# Mutating a helical minibinder against a GIY-YIG nuclease family protein

A tyrosine stands out from one helix of the target, a GIY-YIG nuclease family protein from Streptomyces, offering both an aromatic face and a hydroxyl group. The starting binder, 82 residues long, lays its third helix against this tyrosine and runs its second along neighbouring, largely nonpolar surface.

Target sequence: MFYSVQTAQLRKSAEYLGTETFPGYCYVVLLPDETVKIGYSNTSETLQQRMKRLKRESEKDHGPGFEVLAVLPGGCAMEAVLHHRFYKSRIMGRGERFEFSDEIQDFLAAAPRLSLDLS

Starting binder: SLKEEVEKLIEEVLKLVDEIKKILKEMGVSKNDPDYKKVMSFLVNSAEIAEEFKKIGVASEKAREILKSFKEKLERVKEILQ

Structure prediction before any mutation:
Amino acid sequence: MFYSVQTAQLRKSAEYLGTETFPGYCYVVLLPDETVKIGYSNTSETLQQRMKRLKRESEKDHGPGFEVLAVLPGGCAMEAVLHHRFYKSRIMGRGERFEFSDEIQDFLAAAPRLSLDLS
Amino acid sequence: SLKEEVEKLIEEVLKLVDEIKKILKEMGVSKNDPDYKKVMSFLVNSAEIAEEFKKIGVASEKAREILKSFKEKLERVKEILQ
């Protein structure tokens, strides 16, 4: 039964920042054509819906093989970092698609990740 | 220059994160408190992204926009907690 000015200040800070991990989530997925897509989502709910849609749409056109390789903190900020970092692996004409290169694989092996249930 | 502006924003974000962490430590709130976890997660994420921008040497308008947003949010959080 502790209620204090510090508890109220902490609550107000948390409410200002919002209900999800700001600024959201960055996802790295392997598509059935063996290319990598790097994108973001603002909330865990929209992330789940996005993963289901990407799986359905990509496997409709290319058969099975969709896989979530990582979910990272940082939303569009982390997406921007990774798009810049992996520029050399970018597939020309497809700004969100990358070859599944050694540099991406090495990054994924070492990167901090969010543990989310995306079932 | 844009590069100098981004580098300054990175250092400001990292400094603000450290200051808010000290404020939170002095408050003595339970680390299991959901509001504490949310604020701390934002601090950790902001610092990690700023450090990655620093490591890569990013100098883009998008990086500036993102870092300005982090700085504004961190400044507001610090103000609320003080």
């Amino acid at each position: 039964m502790f209620y204090s000015v510090q508890t109220a200040q902490l609550r107000k800070s948390a409410e200002y920042l919002g209900t999800e991990t700001f600024p959201g989530y960055c996802y790295v997925v392997l598509l059935p054509d063996e290319t990598v897509k790097i994108g973001y989502s603002n909330t865990s709910e929209t992330l789940q819906q996005r993963m289901k849609r990407l799986k359905r749409e990509s496997e409709k056109d290319h058969g099975p093989g969709f896989e979530v390789l990582a979910v990272l903190p940082g939303g569009c900020a982390m997406e921007a970092v990774l798009h810049h970092r992996f520029y050399k692996s970018r597939i020309m004409g497809r700004g969100e698609r990358f070859e599944f290169s050694d540099e991406i694989q090495d990054f994924l092996a070492a990167a901090p990740r969010l543990s989310l249930d995306l079932s | 220059s844009l590069k100098e502006e981004v580098e300054k924003l990175i250092e400001e974000v990292l400094k603000l994160v450290d200051e808010i962490k000290k404020i939170l430590k002095e408050m003595g709130v339970s680390k299991n408190d959901p509001d504490y976890k949310k604020v701390m997660s934002f601090l950790v994420n902001s610092a990690e992204i700023a450090e990655e921008f620093k490591k890569i040497g990013v100098a883009s308008e998008k990086a500036r926009e993102i870092l300005k947003s982090f700085k504004e949010k961190l400044e507001r959080v610090k103000e609320i907690l003080q």

All structures and outcomes here are computed, and none has been confirmed by experiment. Each candidate carries one or two mutations in the binder and is compared with the best design so far, initially the starting binder.

## S41->P and E52->R

Both positions lie in binder helix 2, where S41 has no stable contact and E52 rests against target V81. Under this variant, interaction with the target is predicted to be strongly disfavoured, and the pair is dropped.

The candidate cannot be placed reliably on the target. Proline may disrupt the helix, and arginine reverses a charge near target R85, but their effects cannot be separated.

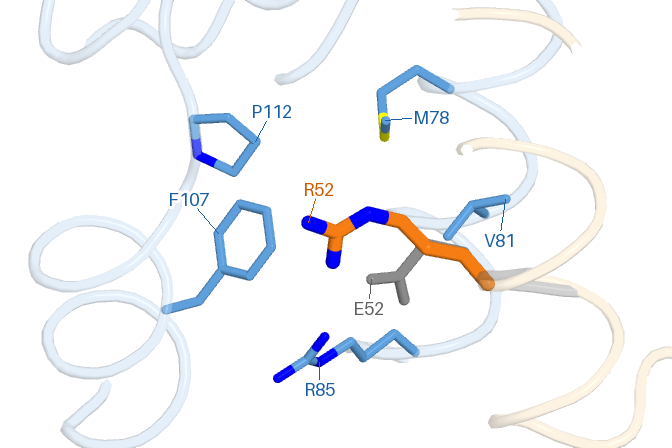
E52->R, overlaid on the earlier pose near target V81 and R85, with the old side chain gray, the new one orange and target residues blue. Throughout, dashed lines are the polar contacts of just the one model drawn; the discussion ignores those that don't recur across predictions.

## V39->I and K73->F

Binder V39, in helix 2, nestles among target L10, S13, A14 and L17. Binder K73, in helix 3, lies along the tyrosine, Y16, and F22. The predicted binding outlook is negative, so neither mutation is kept.

No dependable pose emerges. Both replacements are bulkier and might crowd the site, though there are no contacts to confirm this.

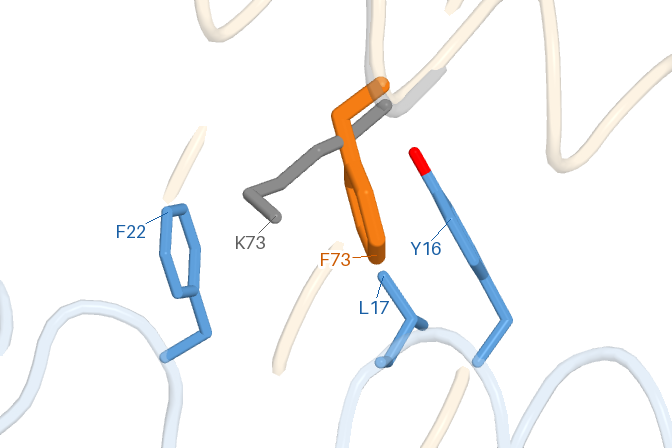
K73->F, overlaid on the earlier pose beside target Y16, L17 and F22.

## F42->M

Binder F42, in helix 2, sits against target L17 and F22. With methionine in place, the binder is predicted to roughly match the best design so far, which keeps F42.

Methionine reaches the same partners, suggesting that a flexible nonpolar chain can stand in for the ring.

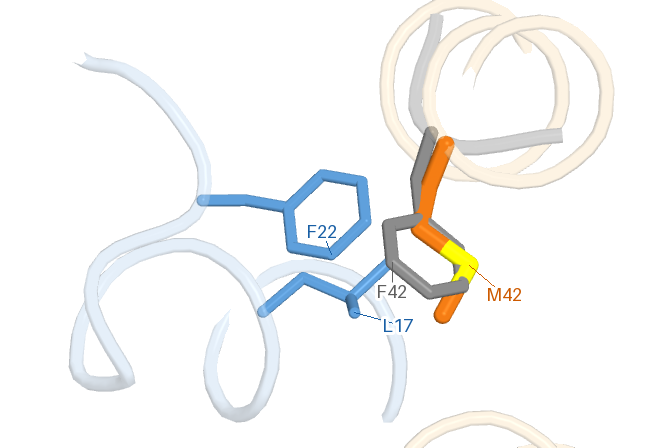
F42->M beside target L17 and F22.

## Y36->M and K62->I

Binder Y36, in helix 2, only grazes target L10, while K62, in helix 3, brushes target C76 and E79. Together the mutations weaken predicted binding and are discarded.

The modelled placement becomes uncertain. Losing a positive charge near target E79 could matter, but such faint contacts explain little.

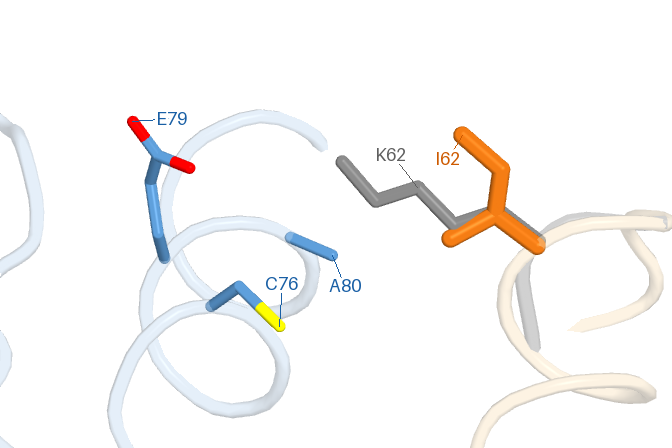
K62->I, overlaid on the earlier pose near target C76, E79 and A80.

## E48->F

Binder E48, in helix 2, has no lasting contact with the target. If tested, E48->F is expected to come out ahead, and it becomes the best design so far.

The new ring meets target M78 and P112, and binder I49 also gains contact with M78. The likely benefit is that a large hydrophobic group covers nonpolar surface that glutamate left unused.

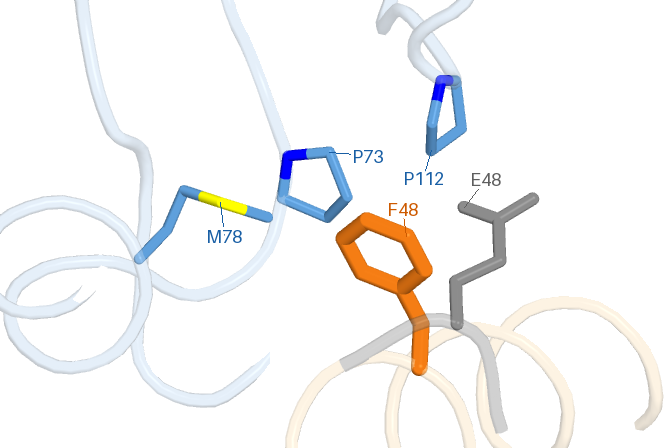
E48->F with target P73, M78 and P112.

## V44->K and N45->M

In helix 2, binder V44 makes no consistent contact and N45 touches target P73. Grafting both mutations onto the best design so far greatly improves its predicted grip, and both are carried forward.

M45 extends across target P73, G74, M78 and L118, while K44 skims target D117, L118 and S119. Binder S41 now hydrogen-bonds to the L118 backbone, and F48 reaches target L114 and L118, although binder K38 loses its hydrogen bond to target G18.

The gain probably comes from gathering the target's C-terminal end into a hydrophobic cluster. Methionine makes the closer contacts, but neither mutation is tested alone.

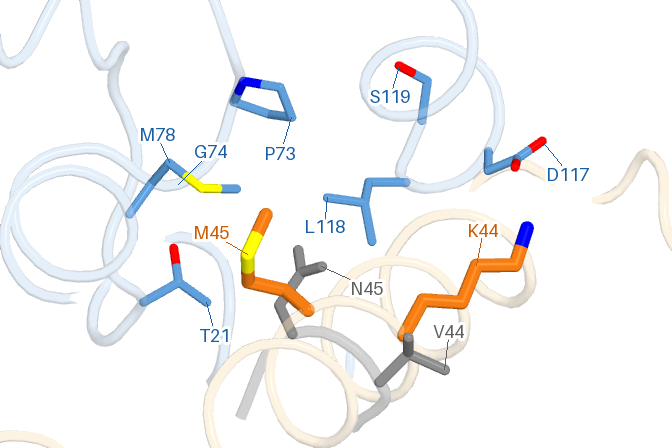
N45->M and V44->K among target P73, G74, M78, D117, L118 and S119.

## F53->Q and R76->D

Binder F53, in helix 2, now covers target A80 and V81, and R76, in helix 3, leans on target Y16. Interaction is predicted to be heavily disfavoured under this variant, which is set aside.

D76 hydrogen-bonds to Y16, but Q53 hardly reaches V81, and binder S41 and M45 lose target L118. The new bond apparently cannot offset the lost nonpolar contact.

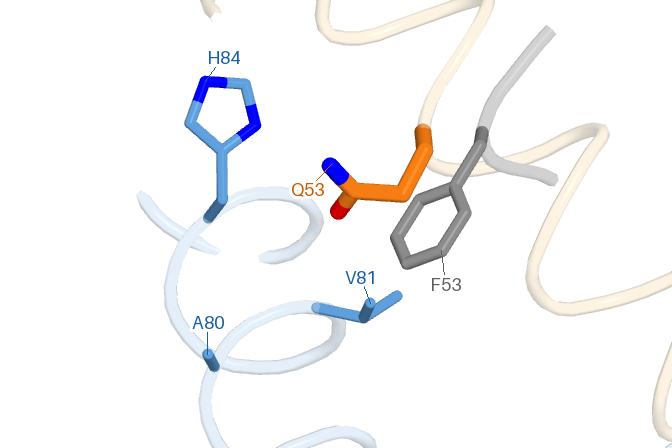
F53->Q near target A80, V81 and H84.

## F53->Y

This mutation adds just a hydroxyl to the binder ring covering target A80 and V81. The computed binding outlook is strongly negative, and F53 stays.

Tyrosine contacts target A77 and V81 instead, while binder S41 and M45 again lose L118. Because the mutation comes alone, it suggests a close fit that accommodates extra size or polarity poorly.

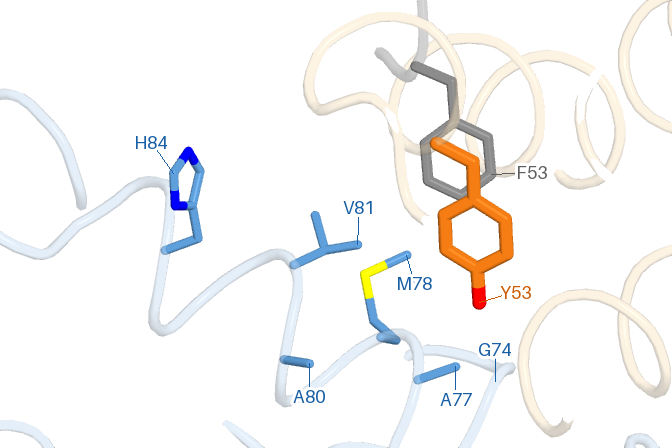
F53->Y with target A77, A80, V81 and their neighbours.

## L81->R

Near the end of helix 3, binder L81 rests on target Q9 and hydrogen-bonds to it through its backbone. With arginine there, the binder is predicted to fall far short of the best design so far, so leucine remains.

R81 only brushes target Q9, L10 and S13, and the backbone bonds to Q9 from binder positions 80 and 81 both disappear. Leucine probably seats the helix end so that those bonds can form.

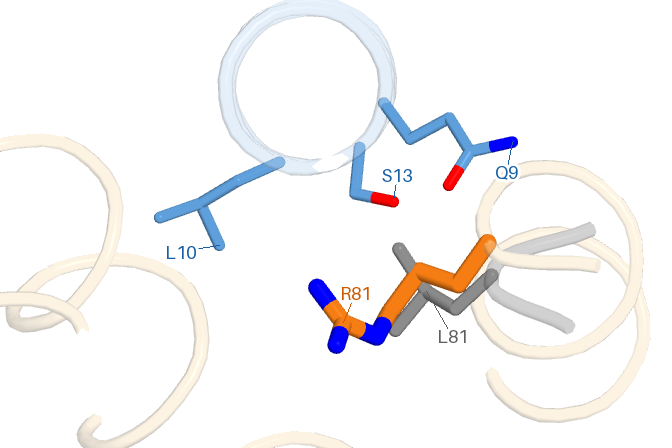
L81->R beside target Q9, L10 and S13.

## F48->N and F53->E

Binder F48 lies against target M78, L114 and L118, and F53 against target A80 and V81. Replacing both sharply weakens predicted binding, and the candidate is rejected.

N48 finds no steady partner. E53 and the backbone of binder V58 hydrogen-bond to target H84, but these polar links seem a poor exchange for two rings on hydrophobic surface.

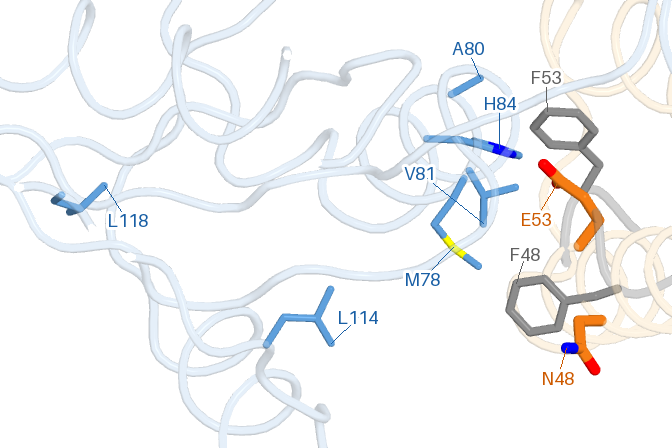
F48->N and F53->E with target M78, A80, V81, H84, L114 and L118.

## V39->A and E72->Q

Binder V39 fits against target S13, A14 and L17, while E72, in helix 3, lightly touches target Y16. This pair is expected to finish far behind and is not retained.

A39 keeps only a trace of contact with L17, Q72 has no stable partner, and helix 2 loses target L118. A gap left by the smaller alanine is a plausible cause, though a role for Q72 cannot be excluded.

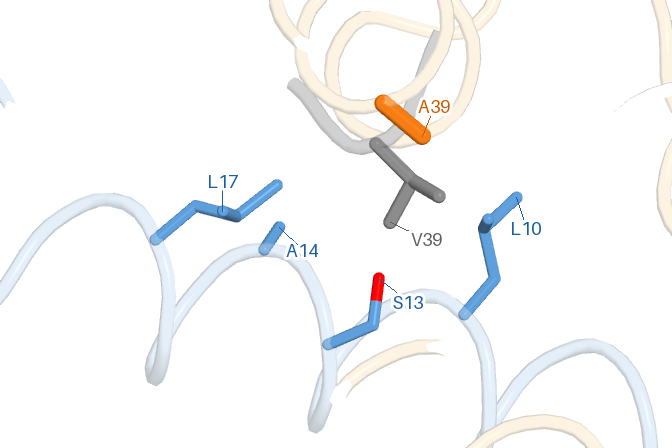
V39->A facing target L10, S13, A14 and L17.

## V58->F

Binder V58, in the loop after helix 2, sits against target H84. Introducing phenylalanine greatly loosens the predicted grip, so valine stays.

The ring contacts target A80 instead, while binder S41 loses target L118 and F48 loses both L114 and L118. Extra bulk in the loop may shift the helix away from those distant partners.

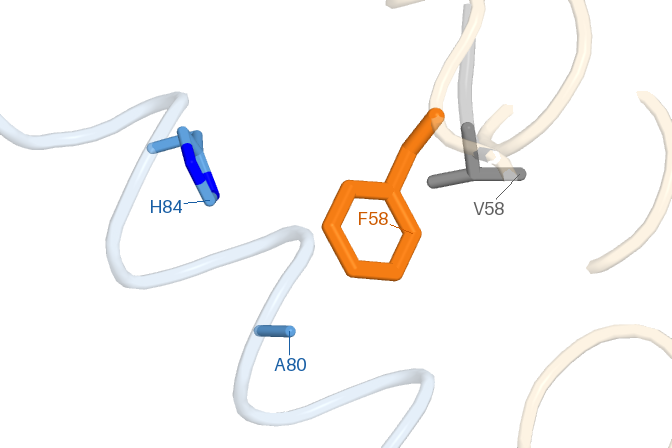
V58->F near target A80 and H84, with the old binder overlaid on the new pose.

## D35->S and Y36->F

Binder D35, in helix 2, touches target L10, R11 and A14, and Y36 grazes L10. Interaction is predicted to be essentially unaffected, and the best design so far stands.

S35 retains only L10, and F36 remains marginal. Binder V39 and L81 pick up contact with L10, perhaps making up for what serine gives away.

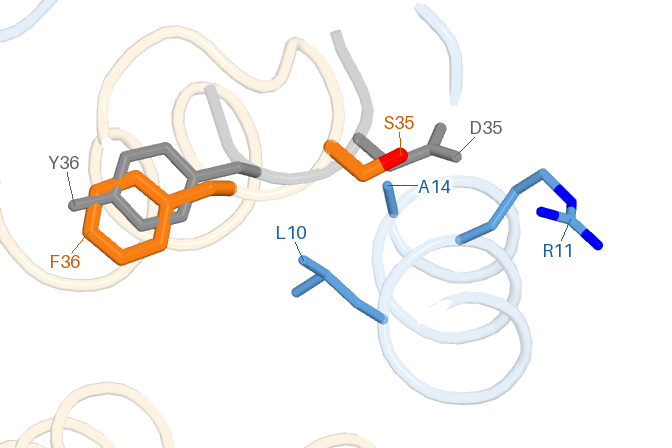
D35->S and Y36->F near target L10, R11 and A14.

## K73->P and I80->L

In helix 3, binder K73 touches target Y16 and E20 and hydrogen-bonds to the E20 backbone. Binder I80 contacts target Q9, K12, S13 and Y16, with a backbone hydrogen bond to Q9. The modelled binding outlook is negative, and both mutations are dropped.

P73 of the binder meets target Y16 and F22, L80 keeps only Y16, and both hydrogen bonds vanish, as do contacts with target L118. Proline may distort the helix, or leucine may fit less well than isoleucine.

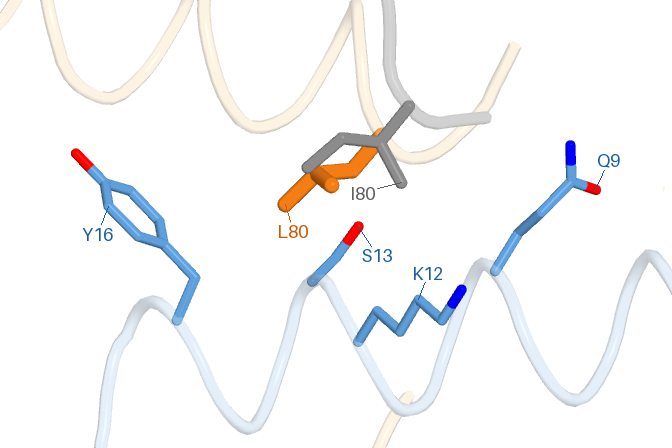
I80->L with target Q9, K12, S13 and Y16.

## V29->N and F53->W

Binder V29, in the loop after helix 1, touches target L10, and F53 covers target A80 and V81. With both replaced, the binder is predicted to underperform by a wide margin, and the pair is abandoned.

N29 still touches L10, but W53 moves to target G74, A77 and M78, and binder M45 trades target G74 and L118 for P112 and R113. Tryptophan may be too large for the original spot, though it is not tested alone.

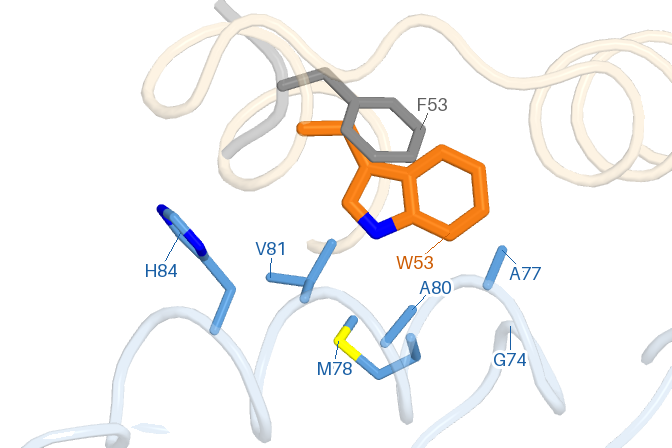
F53->W with target G74, A77, M78, A80 and V81.

## E52->D and E72->A

Binder E52 rests on target V81 and forms a salt bridge with target R85, while E72 skims target Y16. These mutations weaken predicted binding and are not kept.

D52 preserves the salt bridge but exchanges V81 for target F107, and A72 still skims Y16. The pose shifts, and binder S41 and M45 lose target L118. The shorter acid may be able to reach R85 only by moving the helix.

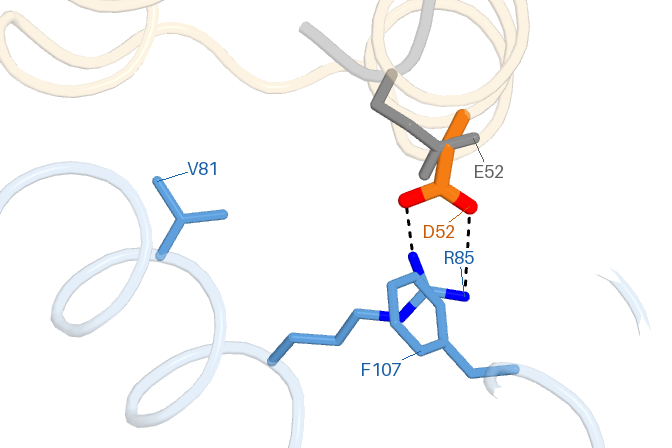
E52->D near target V81, R85 and F107.

## F48->W and K73->R

Binder F48 lies against target M78, L114 and L118, while K73 touches target Y16 and hydrogen-bonds to target E20. If tested, this candidate is expected to trail far behind, so both original residues stay.

W48 keeps M78 but exchanges the two leucines for target V81. R73 contacts target Y16 and F22 and loses the E20 bond. Either enlargement could be responsible for the poorer fit.

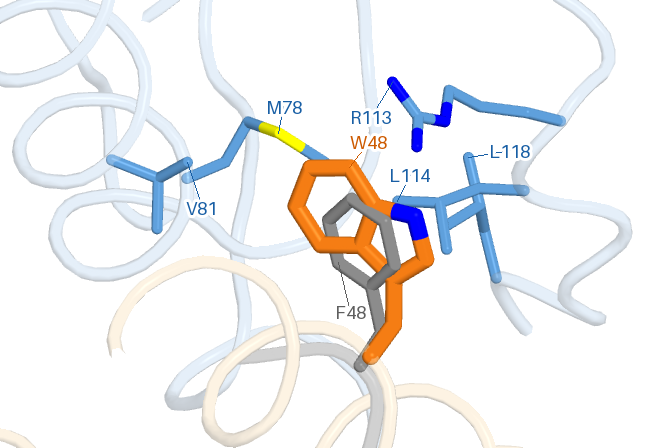
F48->W with target M78, V81, L114 and L118.

## Y36->F

Binder Y36 has only glancing contact with target L10. Removing its hydroxyl leaves the predicted grip about the same, and the mutation is not adopted.

F36 is equally peripheral, although binder V39 gains contact with L10. The hydroxyl seems dispensable, and the similar result when D35->S is added suggests that serine is tolerated there too.

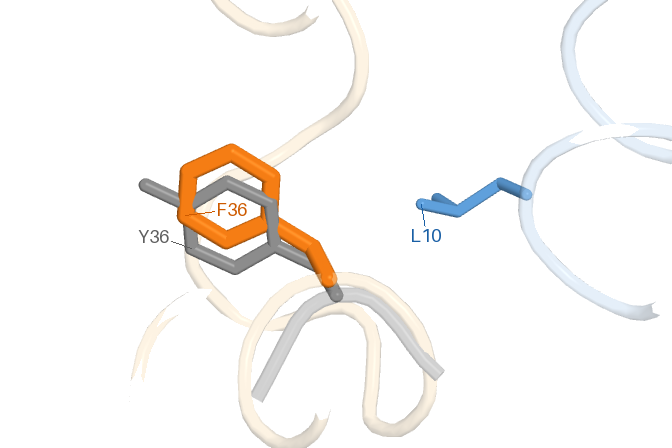
Y36->F beside target L10.

## The resulting design

The best design overall combines E48->F, V44->K and N45->M. It has a confidently modelled interface and is predicted to bind far better than the starting binder.

Final sequence: SLKEEVEKLIEEVLKLVDEIKKILKEMGVSKNDPDYKKVMSFLKMSAFIAEEFKKIGVASEKAREILKSFKEKLERVKEILQ

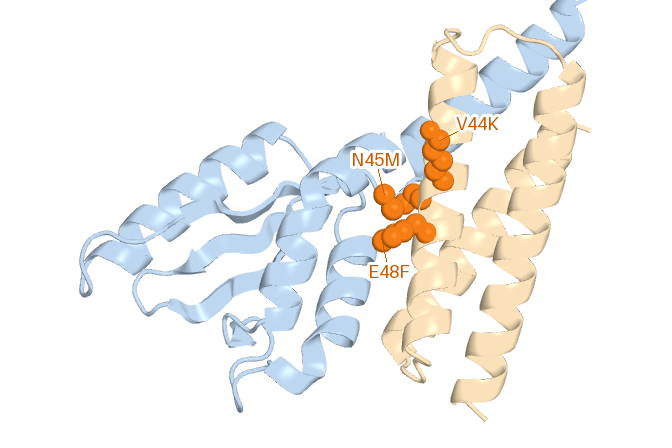
The final complex, with the target pale blue, the binder pale orange and side chains that differ from the start shown as orange spheres.

## What this target wants from a binder

The predictions favour hydrophobic side chains that join target P73 and M78 to L114 and L118. Phenylalanine at binder position 48 and methionine at 45, introduced alongside lysine at 44, fill this role, while binder S41 hydrogen-bonds to the L118 backbone. Many poorer candidates lose contact with L118, even when their mutations lie far away.

Further along, the models favour binder F53 over target A80 and V81, glutamate at 52 reaching target R85, and a compact valine at 58 beside target H84. Every candidate that replaces F53 fares much worse.

On the tyrosine's side of the site, they favour keeping binder V39 against target L17, K73 and I80 around target Y16, and L81 at target Q9, though only L81 is tested alone. Binder position 42 accepts phenylalanine or methionine, position 36 either tyrosine or phenylalanine, and position 35 apparently serine.

The predictions argue against polar replacements for the nonpolar anchors, larger side chains where the fit is already close and, more tentatively, proline within the helices. In these candidates, new hydrogen bonds do not make up for lost hydrophobic contact.